Student: The target is a bacterial Fido domain-containing protein.

Target sequence: MIFKDKYNLNNRESRFLLKKSIVALIHSASRLEKVNTTFPQTKTIVEGMSVSGISMDDIQVILNLKNAYQYVLKVSNDEKFDLSIACKINSFISYNESLEWGVLRTGQVGIHGVDYIPAIPIESMVVSTIHNILDSEMSWTYKALKYMYYAMRAQLFWDGNKRTAIVSANTIMMLSGVGIVNISEEQLENWNQLLTEFYETNNDESIIQWTYDHCIHGIDY

Starting minibinder: VRRTLDEVIEAAREAARARRDGGPRLRDDPAFRARVRDLIDELQRFFGGDDRRRRRAIRELLRALR

The two are predicted to dock like this:
């Protein structure tokens, strides 16, 4: 259970990596939401140009992800990831996708396909959990993945929990210089199987190991 | 026994159609607004969102409130 950091990037390299990867990250996350775009179509939308034949609902998912990552690139190196940042990310991700966005949910939600019902989040407990993860003795790569899967299963928000968790993990990773995490379209079938098992059992060992082995990227010289 | 995603999506489509047909009077009707909010809550409560039809249904219901 030792997950050494695969990358050690300075602040400039880390932000360059995220900025260079932004279209790929948005495309992968949009495919999670079954947005029906090709990679070139996603790129065109991110660049602010029109694409015919794509629903406004799908375009909104892409633009929400774009705005979330643009916010992440503006987070100062002096800041530490916390619930306020997670809420801000969700405010972009869930914009116009729920009655409320950017706040911890105050009512029950479910997870499609599983019997597990996440408890309504209590702010003080969420803050404590984030603190305990980030102050642990583990690598920063592990901390990012641990938070990501905690946030997914806890369902902290009314909507956008998967996307918010992934963008949040990439915020942690960018600030720590340890690369990026990306679950590509080709990996989604395997990832969803592991995610369902994690949702049902609360055992994150297999999905963290798999994500570490297949989904961590950096700068190769 | 909770409604399936398909059943809630169909109820959402029916509410959206009703809103389009009934116009601003229905939009402002408290009973209609409560039903729409309950459908949004149901879609969010039990089905967590990575289905295109669910996403579209929520957007149509949000539009019905505007």
């Amino acid at each position: 259970m030792i997950f050494k950091d695969k990358y050690n990037l300075n602040n400039r390299e880390s932000r360059f990596l995220l900025k260079k990867s932004i279209v790929a990250l948005i495309h992968s996350a949009s495919r999670l939401e079954k947005v029906n775009t090709t990679f070139p179509q996603t790129k065109t939308i991110v660049e602010g140009m029109s694409v015919s034949g794509i629903s406004m609902d799908d375009i909104q998912v892409i633009l929400n992800l774009k705005n979330a990552y643009q916010y992440v690139l503006k987070v100062s190196n002096d800041e530490k990831f916390d619930l306020s940042i997670a809420c801000k990310i969700n405010s972009f991700i869930s914009y116009n996708e729920s009655l409320e966005w950017g706040v911890l949910r105050t009512g029950q939600v479910g997870i499609h396909g599983v019997d597990y019902i996440p408890a309504i989040p209590i702010e003080s407990m969420v803050v404590s959990t984030i603190h305990n993860i980030l102050d642990s003795e583990m690598s920063w790569t592990y901390k990012a993945l641990k938070y990501m899967y905690y946030a997914m299963r806890a369902q902290l928000f009314w909507d956008g929990n998967k996307r918010t968790a992934i963008v949040s993990a990439n915020t942690i990773m960018m600030l720590s210089g340890v690369g990026i995490v990306n679950i590509s379209e080709e990996q989604l079938e395997n990832w969803n199987q592991l995610l369902t098992e994690f949702y049902e059992t609360n055992n994150d060992e297999s999905i963290i190991q798999w994500t570490y082995d297949h989904c961590i990227h950096g700068i190769d010289y | 026994v909770r409604r399936t995603l398909d059943e809630v999506i169909e109820a959402a489509r029916e509410a959206a159609r009703a809103r389009r047909d009934g116009g601003p009077r229905l939009r402002d009707d408290p009973a209609f607004r409560a039903r729409v909010r309950d459908l949004i809550d149901e879609l969010q409560r039990f089905f967590g969102g990575d289905d295109r039809r669910r996403r579209r249904a929520i957007r149509e219901l949000l539009r019905a409130l505007r």

Tutor: All structures and binding outcomes here are computed predictions, not measurements.

Student: The first candidate is Arg37Glu. In the binder's third helix, Arg37 rests against the target's Leu99. What does reversing its charge do?

Tutor: It is expected to leave affinity about the same, so the starting design stays. Glu37 makes no lasting contact with the target, which suggests that the arginine's contact with Leu99 is worth little.

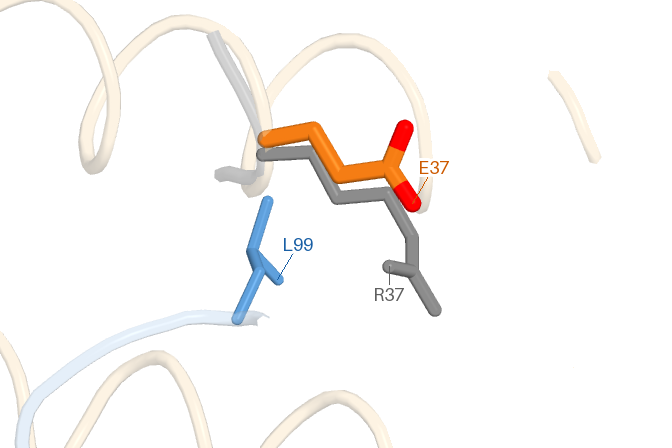
Arg37Glu beside target Leu99, with the old side chain in gray, the new one in orange and the target residue in blue. Throughout, dashed lines are the polar contacts of just the one model drawn; some don't hold up in repeat predictions, and the text doesn't count them.

Student: What about Arg45Ala? In the same helix, Arg45 lies against target Gln108 and shares a backbone hydrogen bond with target Gly110.

Tutor: Predicted affinity hardly moves, and the edit is not kept. Ala45 only grazes Gly110, so the long side chain appears dispensable.

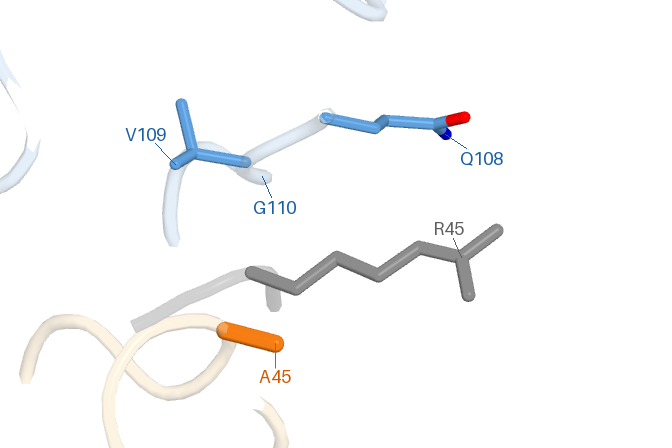
Arg45Ala with target Gln108, Val109 and Gly110.

Student: Arg2Gln changes a loop residue near the binder's N-terminus that just brushes target Gln108. Does that matter?

Tutor: No real change in affinity is expected, and Arg2 stays. Gln2 has no steady partner on the target, but there was little contact to lose.

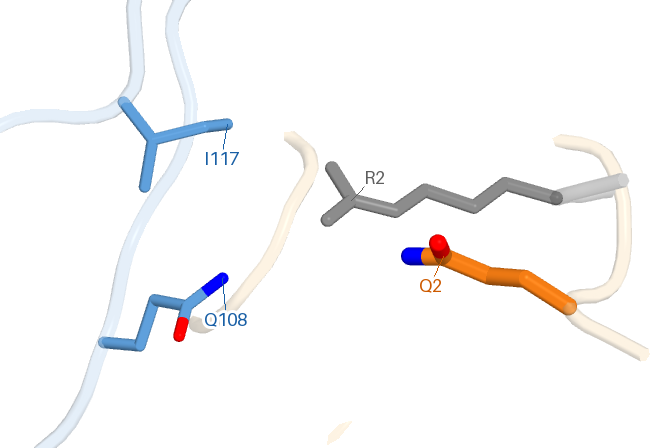
Arg2Gln with target Gln108 and Ile117.

Student: Back in the third helix, Asp41 only skims target Leu99. How does Asp41Arg fare?

Tutor: It is expected to enhance affinity, and this candidate becomes the best design so far. Arg41 settles against Leu99, while elsewhere binder Phe47 gains contact with target His112. Arginine has a long hydrocarbon stem beneath its charged tip, which probably suits a leucine neighbor better than aspartate's short, charged side chain does.

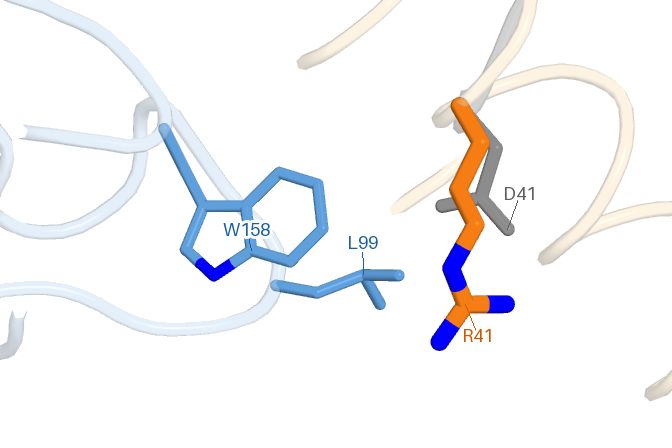
Asp41Arg with target Leu99 and Trp158.

Student: With Arg41 in place, what does Leu62Phe do? Leu62, in the binder's fourth helix, nestles against target Asn96, Glu97, Ser98 and Leu99.

Tutor: That edit is expected to reduce affinity greatly, so Leu62 stays. The candidate cannot be placed reliably on the target, leaving no new contacts to interpret. A plausible reason is that this stretch accommodates a branched leucine but not a larger, rigid ring.

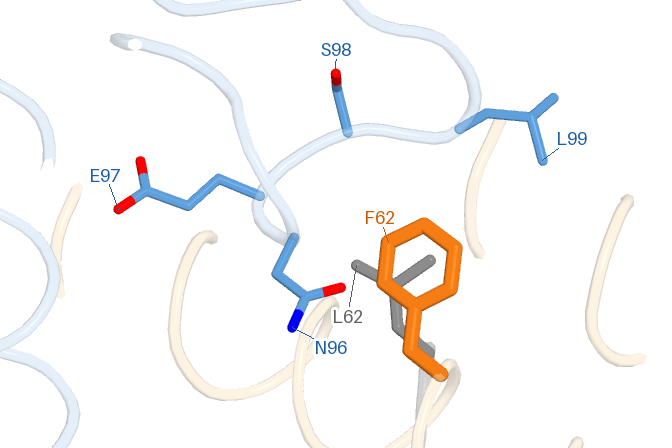
Leu62Phe with target Asn96, Glu97, Ser98 and Leu99.

Student: Asp50, in the loop between those binder helices, forms a salt bridge with target Lys162. What happens with Asp50Leu?

Tutor: It is expected to reduce affinity and is dropped. The binding arrangement is uncertain here too. Leucine cannot make the salt bridge, and it may also suit the loop less well than aspartate, which often stabilizes turns and helix starts. The prediction does not separate these possibilities.

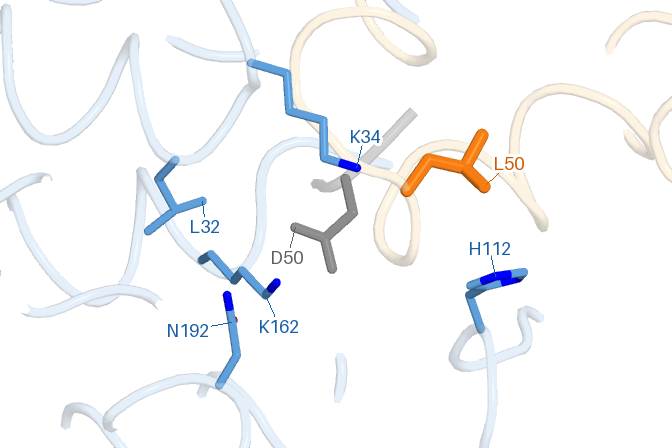
Asp50Leu laid onto the earlier design's pose, with target Leu32, Lys34, His112, Lys162 and Asn192.

Student: At the binder's C-terminus, Arg66 hydrogen-bonds to target Asn96. And Arg66Lys?

Tutor: Affinity is predicted to hold about level, and the edit is left out. Lys66 scarcely reaches Asn96, while binder Arg56 gains a salt bridge with target Asp57. The changes may offset each other, or both may be minor.

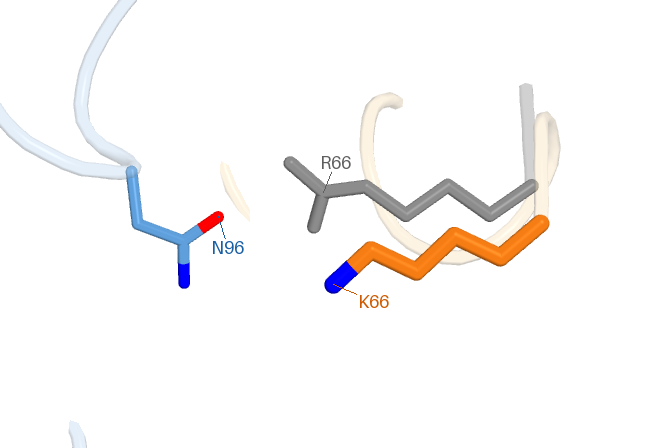
Arg66Lys with target Asn96.

Student: Ile58, in the binder's fourth helix, makes only glancing contact with target Glu97, Ser98 and Asp159. What comes of Ile58Ser?

Tutor: It is expected to enhance affinity greatly, making Asp41Arg/Ile58Ser the best design so far. Ser58 hydrogen-bonds to the backbone of Glu97. Binder Gln44 gains hydrogen bonds to the target backbone at Gly110 and Trp158, binder Phe47 shifts its packing from target His112 to Val109, and binder Asp50 loses its bridge to target Lys162, so that bridge seems inessential. Replacing a bulky hydrophobic group with a small polar one beside this acidic patch may let the whole binder seat better.

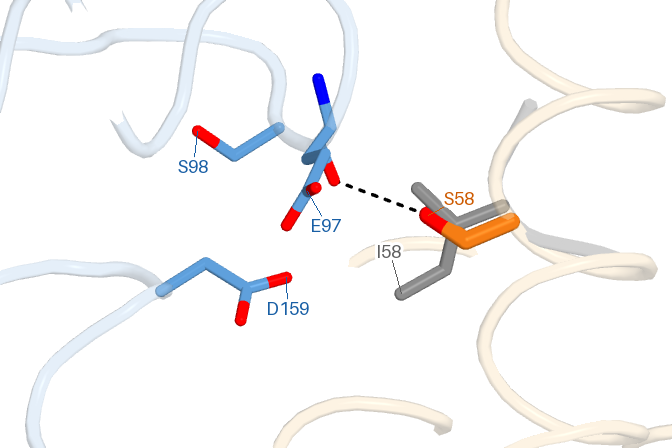
Ile58Ser with target Glu97, Ser98 and Asp159.

Student: In that same helix, Arg55 forms salt bridges with target Glu33 and Asp58, hydrogen-bonds to the Glu33 backbone and leans on target Val61. What is the effect of Arg55Lys?

Tutor: The swap is expected to reduce affinity sharply, so Arg55 remains. Lys55 keeps only the salt bridge with Glu33. Binder Ser58 loses its hydrogen bond and binder Arg59 leaves target Gln60, although binder Asp51 no longer sits near the like-charged Glu33. Positive charge alone seems insufficient: arginine's broad guanidinium group can engage several partners at once in a way that lysine's amine cannot match.

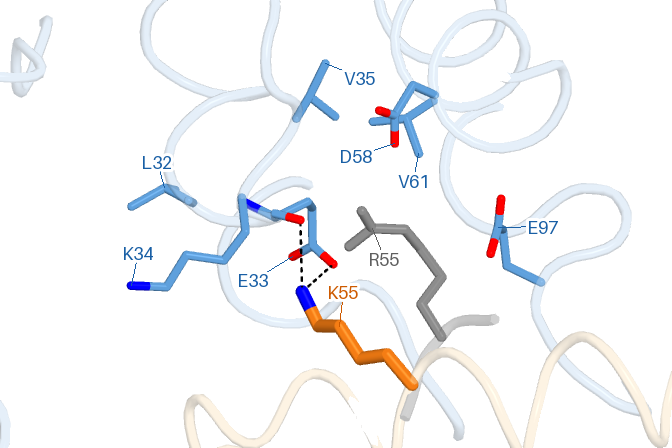
Arg55Lys with target residues including Glu33, Asp58 and Val61.

Student: Binder Arg41 now lies against target Leu99 and Trp158. How about Arg41Glu?

Tutor: It is expected to reduce affinity by a wide margin and is not kept. Glu41 finds no stable contact, and binder Gln44 loses its bond to the Trp158 backbone. A new salt bridge from binder Arg56 to target Asp57 does not compensate. Both acidic residues seen at position 41 fare worse than arginine, probably because they lack its reach and its ability to lie along hydrophobic and aromatic surfaces.

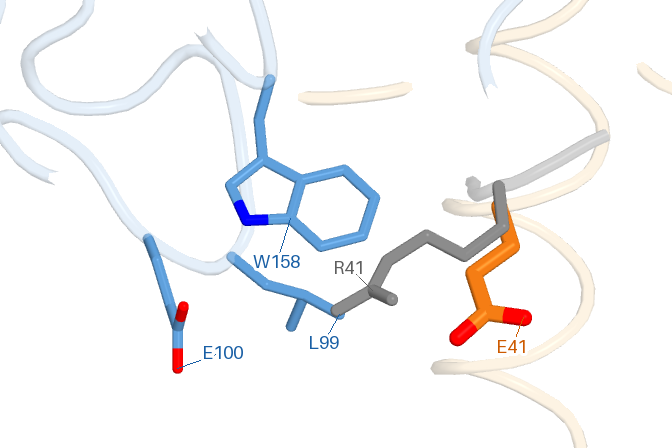
Arg41Glu with target Leu99, Glu100 and Trp158.

Student: Gln44, in the binder's third helix, bonds backbone to backbone with target Gly110 and also hydrogen-bonds to the backbone of target Trp158. What does Gln44Tyr give?

Tutor: This candidate is expected to reduce affinity, so Gln44 stays. Tyr44 keeps the Gly110 bond, presses against target Ser98, Val109 and Trp158, and hydrogen-bonds to the backbone of target Leu99. However, the bond to Trp158 goes, binder Arg41 loses contact with that tryptophan, and binder Arg59 loses its salt bridge with target Glu97. The ring seems to make its contacts at the expense of more useful ones.

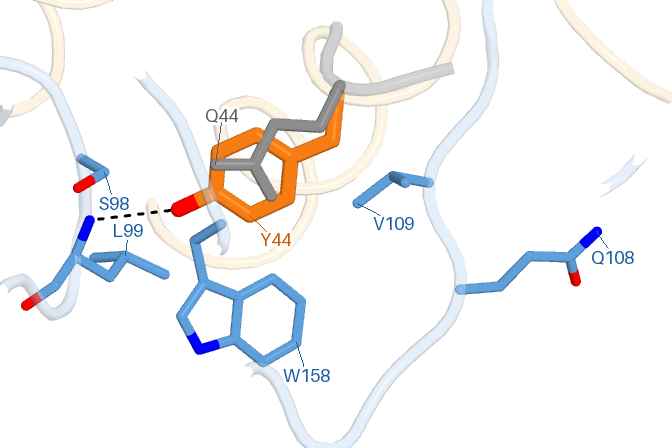
Gln44Tyr with target Ser98, Leu99, Gln108, Val109 and Trp158.

Student: In the best design so far, binder Arg45 merely brushes the target from Val109 to His112. What about Arg45Leu?

Tutor: Expected affinity is essentially unchanged, and the edit is set aside. Leu45 does rest against target Gln108 and Val109, but that packing apparently adds little.

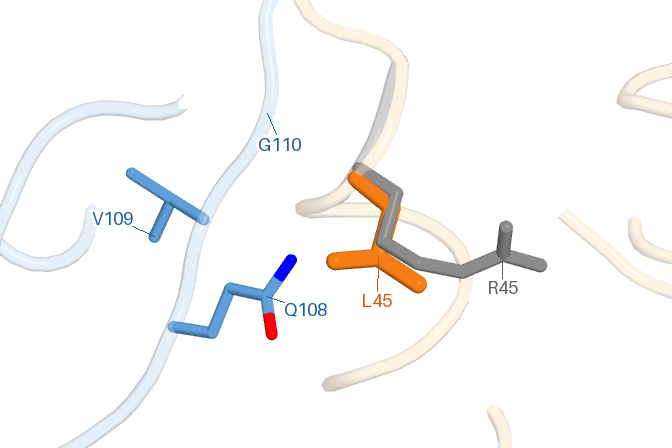
Arg45Leu with target Gln108, Val109 and Gly110.

Student: How does Leu62Phe fare now that the binder carries Ser58? Here Leu62 contacts target Glu97, Ser98 and Leu99.

Tutor: Once more it is expected to reduce affinity greatly, and leucine is retained. No dependable bound arrangement emerges. The same result in both backgrounds strengthens the inference that the ring does not fit.

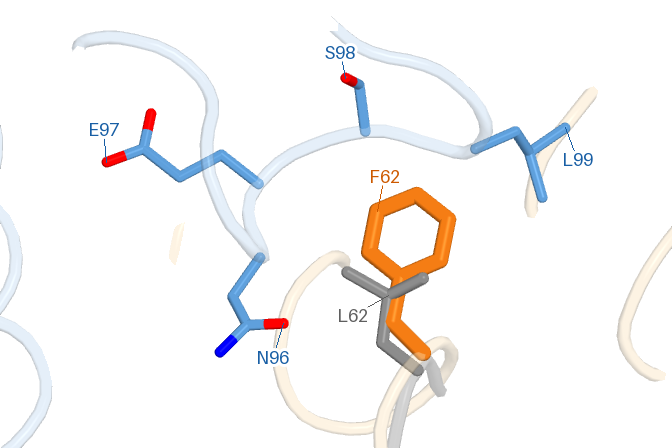
Leu62Phe with the target stretch from Asn96 to Leu99.

Student: Phe47, in the binder's loop, sits against target Val109 and Asp159, and its backbone hydrogen-bonds to those of target Gly110 and His112. What does Phe47Leu do?

Tutor: It is expected to enhance affinity and joins Arg41 and Ser58 in the best design so far. Leu47 keeps the Val109 contact and the backbone bonds but no longer presses on Asp159. Binder Phe46 gains contact with His112. A smaller hydrophobic side chain may fit the valine without crowding the aspartate. Binder Ser58 loses its bond to target Glu97, hinting that serine's value lies partly in its small size.

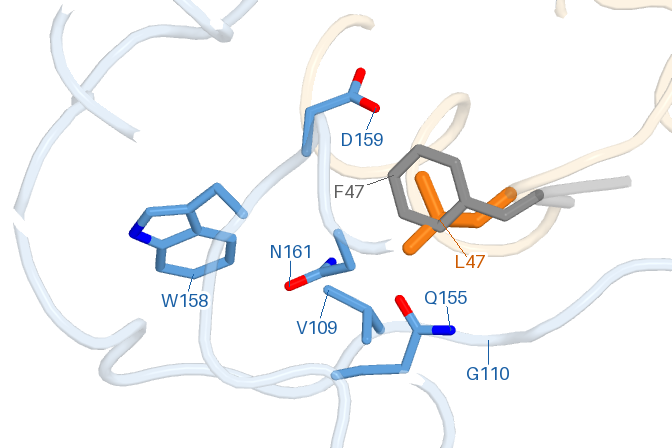
Phe47Leu with target Val109, Gly110, Gln155, Trp158, Asp159 and Asn161.

Student: And Leu47Arg, replacing that leucine where it meets target Val109?

Tutor: It is expected to reduce affinity severely, so Leu47 stays. Arg47 hydrogen-bonds to target Gln155 and forms a salt bridge with target Asp159, but gives up the Val109 packing and the backbone bonds to target Gly110 and His112. Binder Gln44, Phe46 and Arg56 also lose contacts, with target Gly110, His112 and Asp57 respectively. Reaching those polar partners probably pulls the loop out of its backbone pairing.

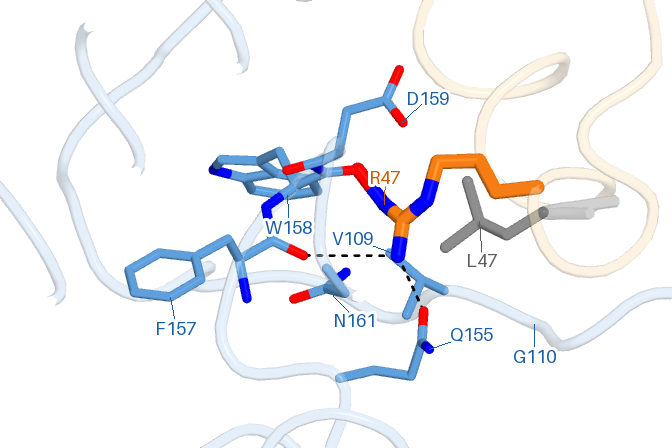
Leu47Arg with target residues including Val109, Gly110, Gln155 and Asp159.

Student: Binder Arg45 still only grazes target Val109 through His112. What happens with Arg45Lys?

Tutor: The prediction is for similar affinity, and the edit is not adopted. Lys45 lies against target Gln108 and Val109, while binder Arg56 loses its packing against target Asp57. Since alanine, leucine and lysine all perform much like arginine, position 45 appears tolerant.

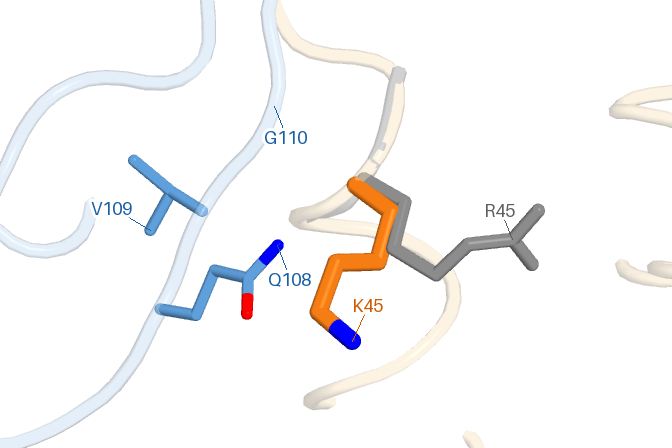
Arg45Lys with target Gln108, Val109 and Gly110.

Student: Which design is best overall?

Tutor: It is Asp41Arg/Phe47Leu/Ile58Ser. Together these edits are expected to enhance affinity greatly over the start, and the interface is predicted with confidence.

Final sequence: VRRTLDEVIEAAREAARARRDGGPRLRDDPAFRARVRDLIRELQRFLGGDDRRRRRASRELLRALR

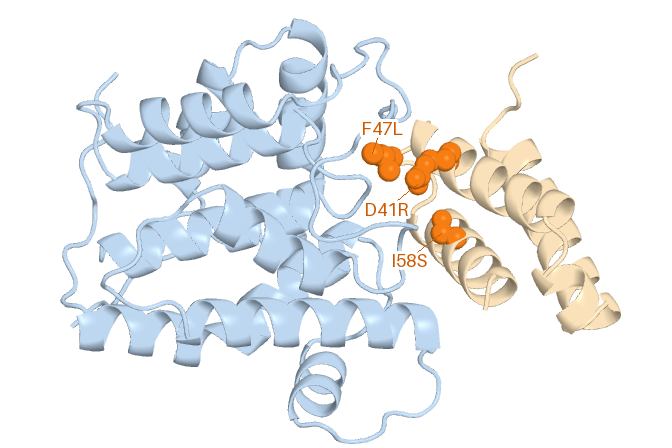
The whole final complex, with the target in pale blue, the binder in pale orange and the side chains that differ from the start as orange spheres.

Student: So what does this target want from a binder?

Tutor: The predictions favor backbone pairing with target Gly110 and His112, supplied by binder residues 44 and 47. Around it, they favor glutamine at 44, leucine at 47 against target Val109, and a long arginine at 41 across target Leu99 and Trp158.

In the binder's fourth helix, they favor arginine at 55 to engage target Glu33 and Asp58, a small polar serine at 58, and leucine at 62 against target Asn96 through Leu99. Binder Arg52, Arg54 and Arg59 form modelled salt bridges with target Asp58, Asp159 and Asp57 respectively, though no edit tests them. Binder positions 2, 37, 45 and 66 tolerate the substitutions tried.

On the binder, the predictions argue against acidic residues at 41, leucine in place of Asp50, lysine at 55, arginine at 47, and the aromatic rings seen at 44, 47 and especially 62. They favor side chains that fit while preserving the backbone pairing and their neighbors' packing over ones that simply touch more of the target.